# Mutating a minibinder against a Roseivirga pacifica DUF4377 protein

The target is a DUF4377 domain-containing protein from Roseivirga pacifica.

Target sequence: MNWKAAFLIIIFPLMFACSSDDQEPQAEFVSGTIVDAANVGALFNCEWLVEIEGTYYVPKYLNNGYKEDGLEVLLKVAFLEELADCSTTNLQPNYIRIEQIRPAE

Starting minibinder: PPPLPPVSVEEFEEAFARLSKRQRRLLAERFRPIERALREAAERAAGGPLSPAEWAEVKRTQIYYLALEIAREQ

The two are predicted to dock like this:
């Protein structure tokens, strides 16, 4: 059994700390899905929604060319604290402002 | 005319879940033209602006009964 093997284990944690050094952030864009709100009962009269990581948002503006239920997109968004008044429950979605949008494909 | 009986979130979601995609689109088409008048009438009856929760209940109730009408038209 090797004293040298134990020594290498001790050094190993320092290398993990160094390897966690991040590259410069690459993408400001997030993946989202355009959703026709008529298909979502809780948000029925919101017209159009963007689903980002399982949460629905109401865009302040959505170009007509992107109004397609199920359309997958890449977005640069500002998440707003303002709530949309289009819920059929007391759980209201947040607005977003879409700064940039493009088809995911 | 007497106000519609209020509908719970659970009752609404059950009725909504039974609709086809085509029926949900028809529901939206029928609700959109009455939404403004519905809000105005409800605010008149309340004597002022509705809170978000009050407006949600008014909408949910009206949409629920429209959904029942659409379901029966099959």
């Amino acid at each position: 059994m090797n004293w040298k093997a134990a020594f290498l284990i001790i050094i190993f944690p320092l290398m993990f700390a160094c390897s966690s050094d991040d590259q410069e952030p690459q993408a400001e864009f997030v993946s989202g899905t355009i959703v026709d709100a008529a298909n979502v009962g809780a948000l029925f009269n919101c017209e159009w929604l963007v689903e980002i990581e399982g949460t629905y948002y109401v865009p302040k503006y959505l170009n007509n060319g992107y109004k397609e239920d199920g359309l997958e997109v890449l977005l640069k968004v500002a998440f707003l604290e303002e709530l949309a008044d289009c819920s059929t429950t007391n759980l209201q979605p947040n607005y977003i402002r879409i700064e940039q949008i493009r088809p995911a494909e | 005319p007497p106000p519609l009986p209020p509908v719970s979130v659970e009752e609404f979601e059950e009725a909504f879940a039974r609709l086809s995609k085509r029926q949900r689109r028809l529901l939206a088409e029928r609700f959109r033209p009455i939404e403004r008048a519905l809000r105005e009438a409800a605010e008149r009856a309340a004597g002022g602006p509705l809170s978000p929760a009050e407006w949600a209940e008014v909408k949910r109730t009206q949409i629920y009964y429209l959904a029942l009408e659409i379901a029966r038209e099959q």

All structures and binding outcomes here are computational predictions, judged at the interface, and none is a measurement.

## Helices 2 and 3 against the target's loops

In silico, K59L should raise affinity for the target. Lys59, on binder helix 3, hydrogen bonds to the backbone of target Asp85 and Ser87. Leucine gives up those bonds and packs against target Asn45 and Cys86. Nearby, binder Trp55 gains packing and a backbone hydrogen bond with target Asp85, and binder Arg60 settles against target Thr88. A compact hydrophobic side chain probably costs less to bury than a charged one and lets its neighbors close in. This candidate becomes the incumbent, the design that subsequent mutations build on.

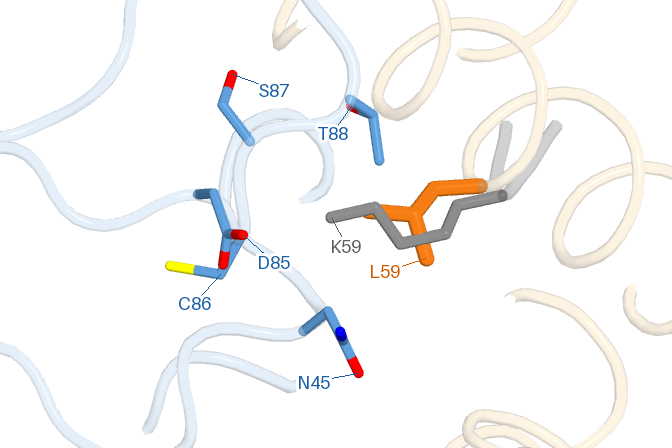
K59L beside target Asn45, Asp85, Cys86 and Ser87, with the old side chain gray, the new one orange and target residues blue. In every panel, a dashed line is a polar contact in that particular model; the text goes by what most predictions agree on, which may be fewer bonds.

Applied to the incumbent, L27K is predicted to be highly detrimental to binding. Leu27, on binder helix 2, rests against target Phe44, and with lysine there the complex cannot be modelled reliably. The likely problem is a charge placed where the aromatic ring had a nonpolar partner.

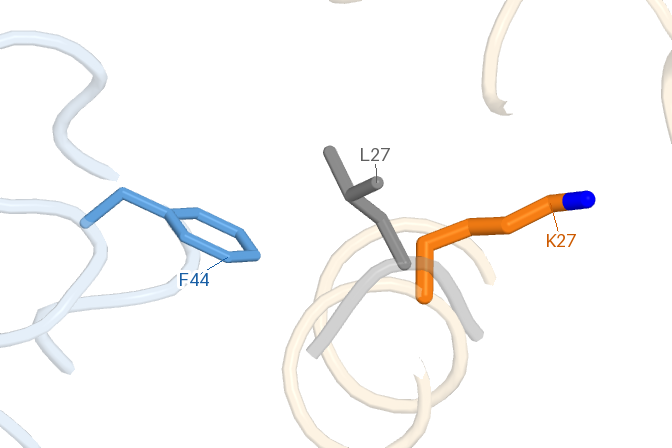
L27K laid onto the earlier design's pose, next to target Phe44.

With F31Q included, the binder is expected to fall far short of the incumbent. Phe31, a turn further along binder helix 2, lies against target Asn45. Glutamine contacts target Phe44 instead, and binder Arg32 picks up a salt bridge to target Glu47. Apparently neither makes up for the broad nonpolar face of the lost ring.

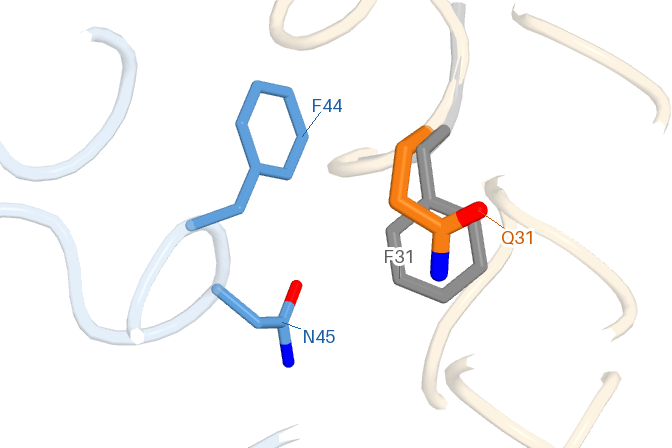
F31Q with target Phe44 and Asn45.

## Helix 1 and the start of helix 2

The predicted outcome of pairing F16M with R24Y is a large loss of binding. Phe16, on binder helix 1, spreads over target Asn39, Val40, Gly41 and Phe44, while binder Arg24, on helix 2, only grazes target Ala38, Asn39 and Phe44. The double mutant has no dependable docked arrangement. Flexible methionine may be a poor substitute for a flat ring, but this candidate cannot separate the two mutations.

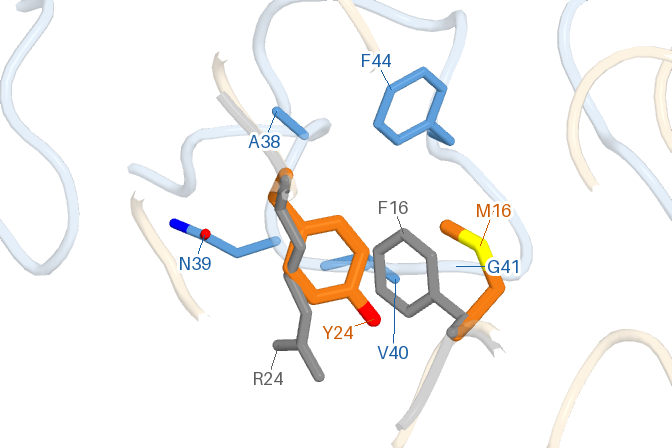
F16M and R24Y superimposed on the earlier pose, with target Ala38 through Gly41 and Phe44.

## The contact face of helix 3

The next mutation is A56L, and computed binding declines sharply. Binder Ala56 sits against target Thr88 and Thr89, and leucine keeps the same partners, so the contacts alone do not explain the drop. One possibility is that the loop lies too close to accept much more than a methyl group.

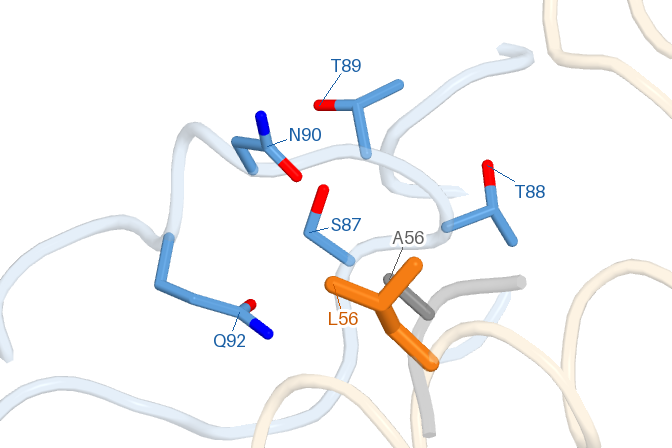
A56L facing target Ser87 through Asn90 and Gln92.

By the modelling, L59W should lower affinity substantially. Binder Leu59 fits against target Asn45 and Cys86, whereas the tryptophan variant cannot be placed with confidence. Since leucine beats both lysine and tryptophan, the site seems to suit a hydrophobic group of moderate size.

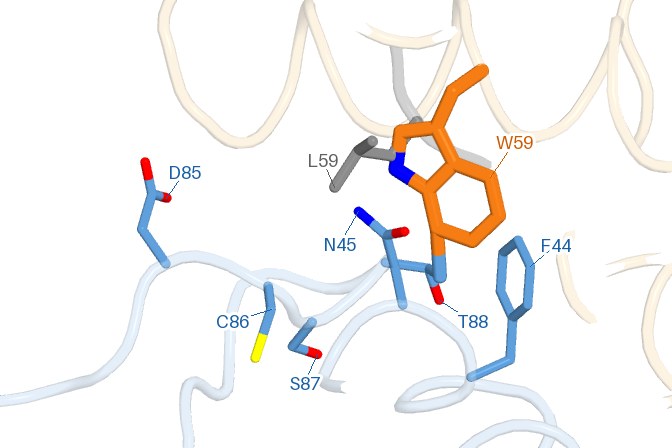
L59W among target Phe44, Asn45 and Asp85 through Thr88.

In this binder, I63M is predicted to be very harmful to binding. Binder Ile63 touches target Phe44, and methionine leaves the binding mode unresolved. Both residues are hydrophobic, so shape is the likelier issue: the longer, unbranched chain may crowd the target's ring.

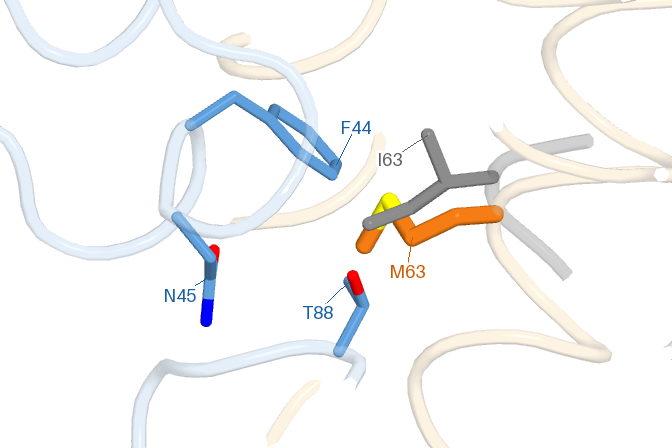
I63M near target Phe44, Asn45 and Thr88.

## Helix 1 and the loop around target Gly41

A binder carrying F16I is expected to trail the incumbent by a wide margin. Binder Phe16 covers target Asn39 through Gly41 along with Phe44, and no convincing complex emerges with isoleucine. Glycine leaves the loop's backbone accessible, and a flat ring plausibly lies on it better than a branched aliphatic group does.

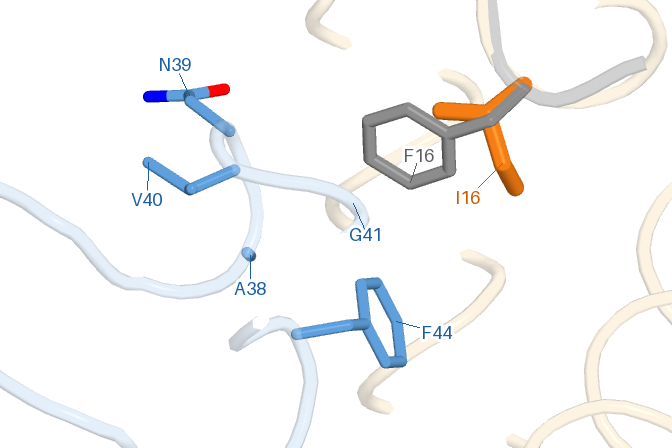
F16I overlaid on the earlier pose, with target Asn39, Val40, Gly41 and Phe44.

For F16G together with A53P, the computed result is a heavy loss. Glycine removes the binder ring that covers the target's Gly41 loop. Proline replaces binder Ala53, which sits early in helix 3 and only brushes target Asn90. The candidate's position on the target becomes uncertain. Losing the ring is the more obvious suspect, though a contribution from proline cannot be excluded.

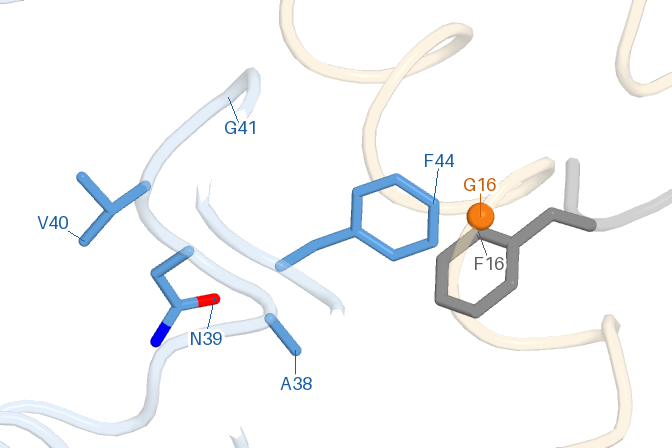
F16G with target Ala38 through Gly41 and Phe44.

Another candidate introduces F12N, and predicted binding falls steeply. Binder Phe12 bridges two target loops by packing against Gly41 and Thr88. Asparagine retains only a marginal contact with target Thr88, suggesting that it is too short and polar to span that gap.

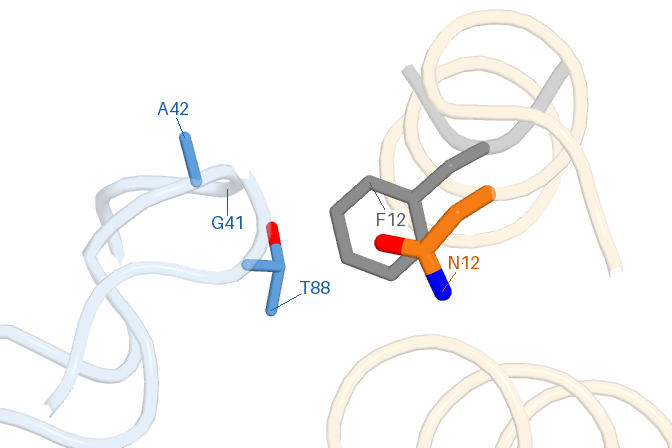
F12N beside target Gly41, Ala42 and Thr88.

## Around target Thr88 and the aspartates facing helix 2

In silico, combining K21T and R60H should weaken affinity greatly. Lys21, on binder helix 2, forms a salt bridge with target Asp69. Arg60, on binder helix 3, lies along target Thr88 and hydrogen bonds to its backbone. The candidate yields no trustworthy pose. Threonine lacks lysine's charge and histidine lacks arginine's reach, so either mutation or both could be responsible.

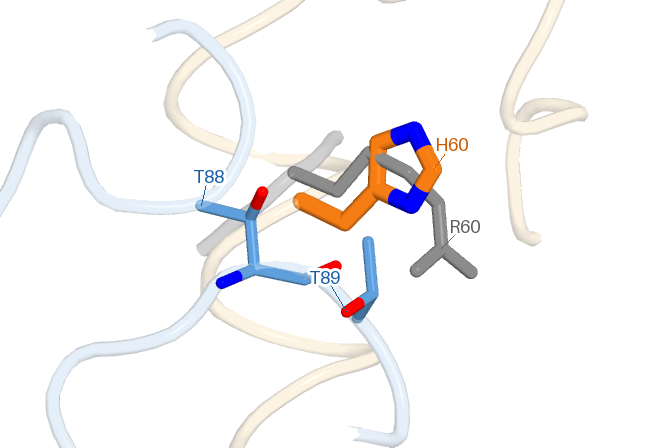
R60H next to target Thr88 and Thr89.

Applied to the incumbent, F12Y is predicted to benefit binding. Binder Tyr12 preserves the ring's packing against target Gly41 and Thr88 and adds a hydrogen bond to the backbone of that glycine. Set beside the asparagine result, this suggests that polarity helps here when it comes on a ring that still spans both loops. F12Y joins K59L in the incumbent.

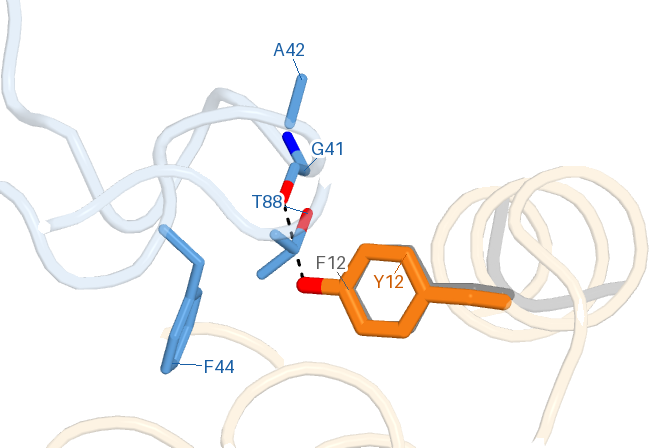
F12Y with target Gly41, Ala42, Phe44 and Thr88.

With R25Q and I63A both included, the binder is expected to outbind the incumbent. Arg25, on binder helix 2, makes only glancing contact with target Asp36, whereas glutamine hydrogen bonds to it. Binder Ala63, though smaller than isoleucine, still reaches target Phe44.

The surrounding contacts also shift. Target Phe44 gains binder Tyr12 and Phe31 as partners and loses binder Phe16 and Ala28, the latter now meeting target Ala38. The salt bridge from binder Lys21 to target Asp69 disappears. The gain could come from the new hydrogen bond, from extra room around target Phe44, or from both, since neither mutation is tested alone. Both are carried forward.

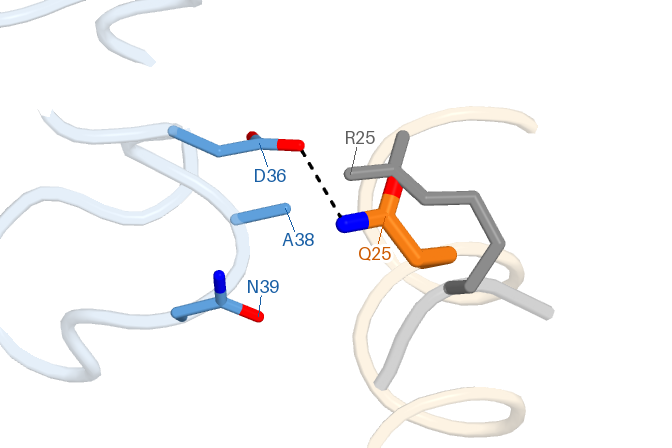
R25Q near target Asp36, Ala38 and Asn39.

## Helices 1 and 2 near target Phe44, Thr89 and Asn39

The modelled effect of L27F on target engagement is a large loss. Binder Phe27 contacts target Phe44 just as leucine does. Elsewhere, binder Leu59 gains contact with target Thr88, while binder Ala28 loses target Ala38. The bulkier ring may nudge helix 2 out of place, although these modest contact changes do not clearly account for the size of the drop.

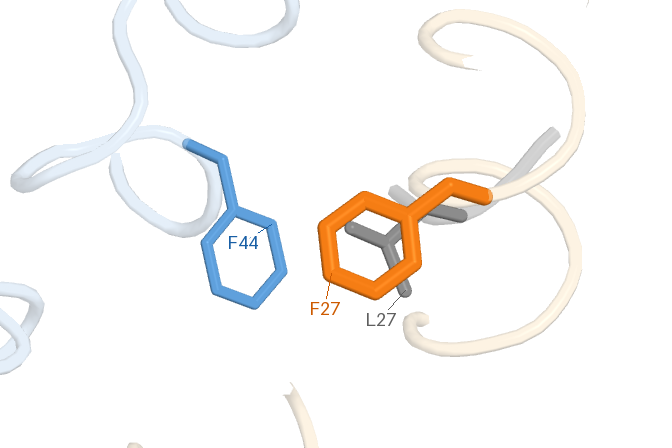
L27F alongside target Phe44.

The mutation V9S leaves predicted binding about the same. Val9, on binder helix 1, rests on target Thr89, while serine only skims target Thr88 and Thr89. That packing therefore seems to contribute little. With no clear gain, the incumbent keeps valine.

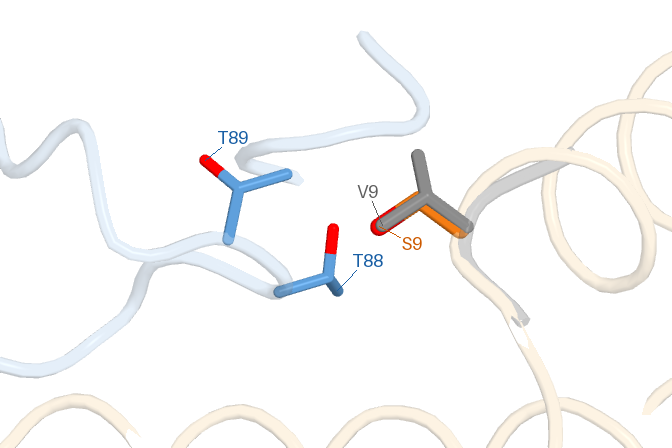
V9S facing target Thr88 and Thr89.

Computationally, F16N should reduce affinity severely. In the incumbent, binder Phe16 still covers target Asn39, Val40 and Gly41, and the asparagine variant has no well-defined placement. The ring appears to matter for this stretch of loop even without its earlier contact with target Phe44.

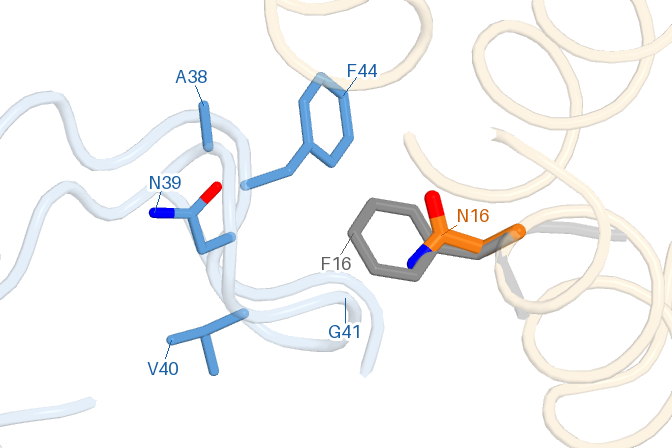
F16N laid onto the earlier design's pose, with target Asn39, Val40, Gly41 and Phe44.

On its own, R24Y is predicted to be strongly detrimental to binding. Binder Arg24 has only slight contact with target Ala38 and Asn39, yet tyrosine leaves the complex without a reliable pose. Such light contacts do not explain the loss, though the ring may not fit or the positive charge may help near an acidic target. It also means the earlier result for F16M with R24Y cannot be pinned on methionine.

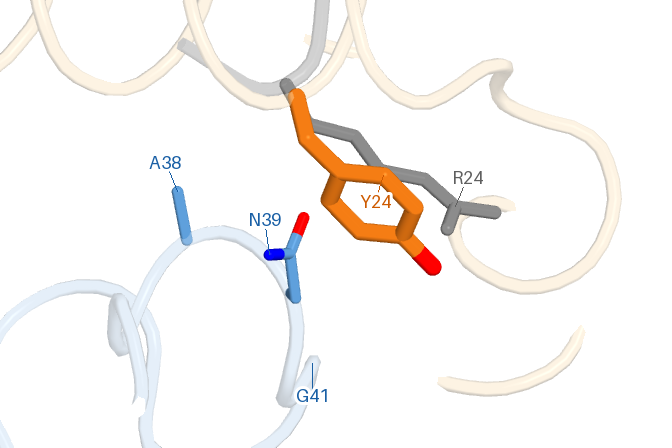
R24Y beside target Ala38, Asn39 and Gly41.

## The interface as a whole

The best design carries F12Y, R25Q, K59L and I63A. It is predicted to bind far better than the starting design, and its interface is modelled with confidence.

Final sequence: PPPLPPVSVEEYEEAFARLSKRQRQLLAERFRPIERALREAAERAAGGPLSPAEWAEVLRTQAYYLALEIAREQ

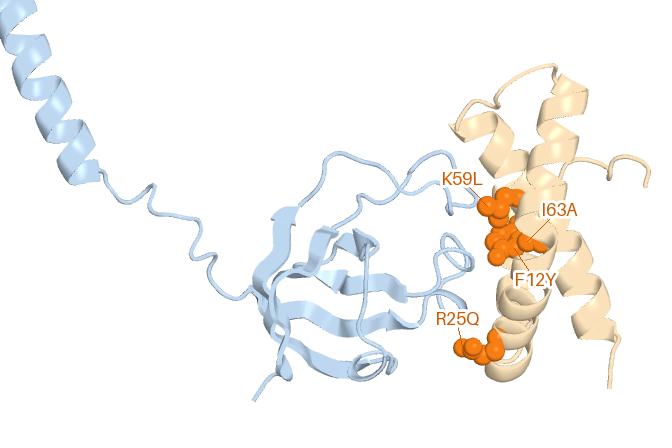
The final complex, with the target pale blue, the binder pale orange and the side chains that differ from the start as orange spheres.

The predictions favor aromatic rings on binder helix 1. Binder Phe16 covers target Asn39 through Gly41, and binder Tyr12 bridges the two loops while hydrogen bonding to the target backbone. Around target Phe44, they favor a closely fitted nonpolar lining of binder Leu27, Phe31, Leu59 and Ala63, with a small residue at binder position 56 against target Thr88 and Thr89.

Polar contacts complete the favored interface. Binder Gln25, whose benefit is seen only together with Ala63, bonds to target Asp36, and binder Trp55 and Arg60 bond to the target backbone at Asp85 and Thr88. Binder position 9 tolerates serine, while Arg24 is best kept over tyrosine.

On the binder, the predictions argue against removing the rings at 12, 16 and 31, placing a charge at 27, or putting bulkier or longer side chains at 27, 56, 59 and 63. At those nonpolar sites, fit appears to matter as much as hydrophobicity.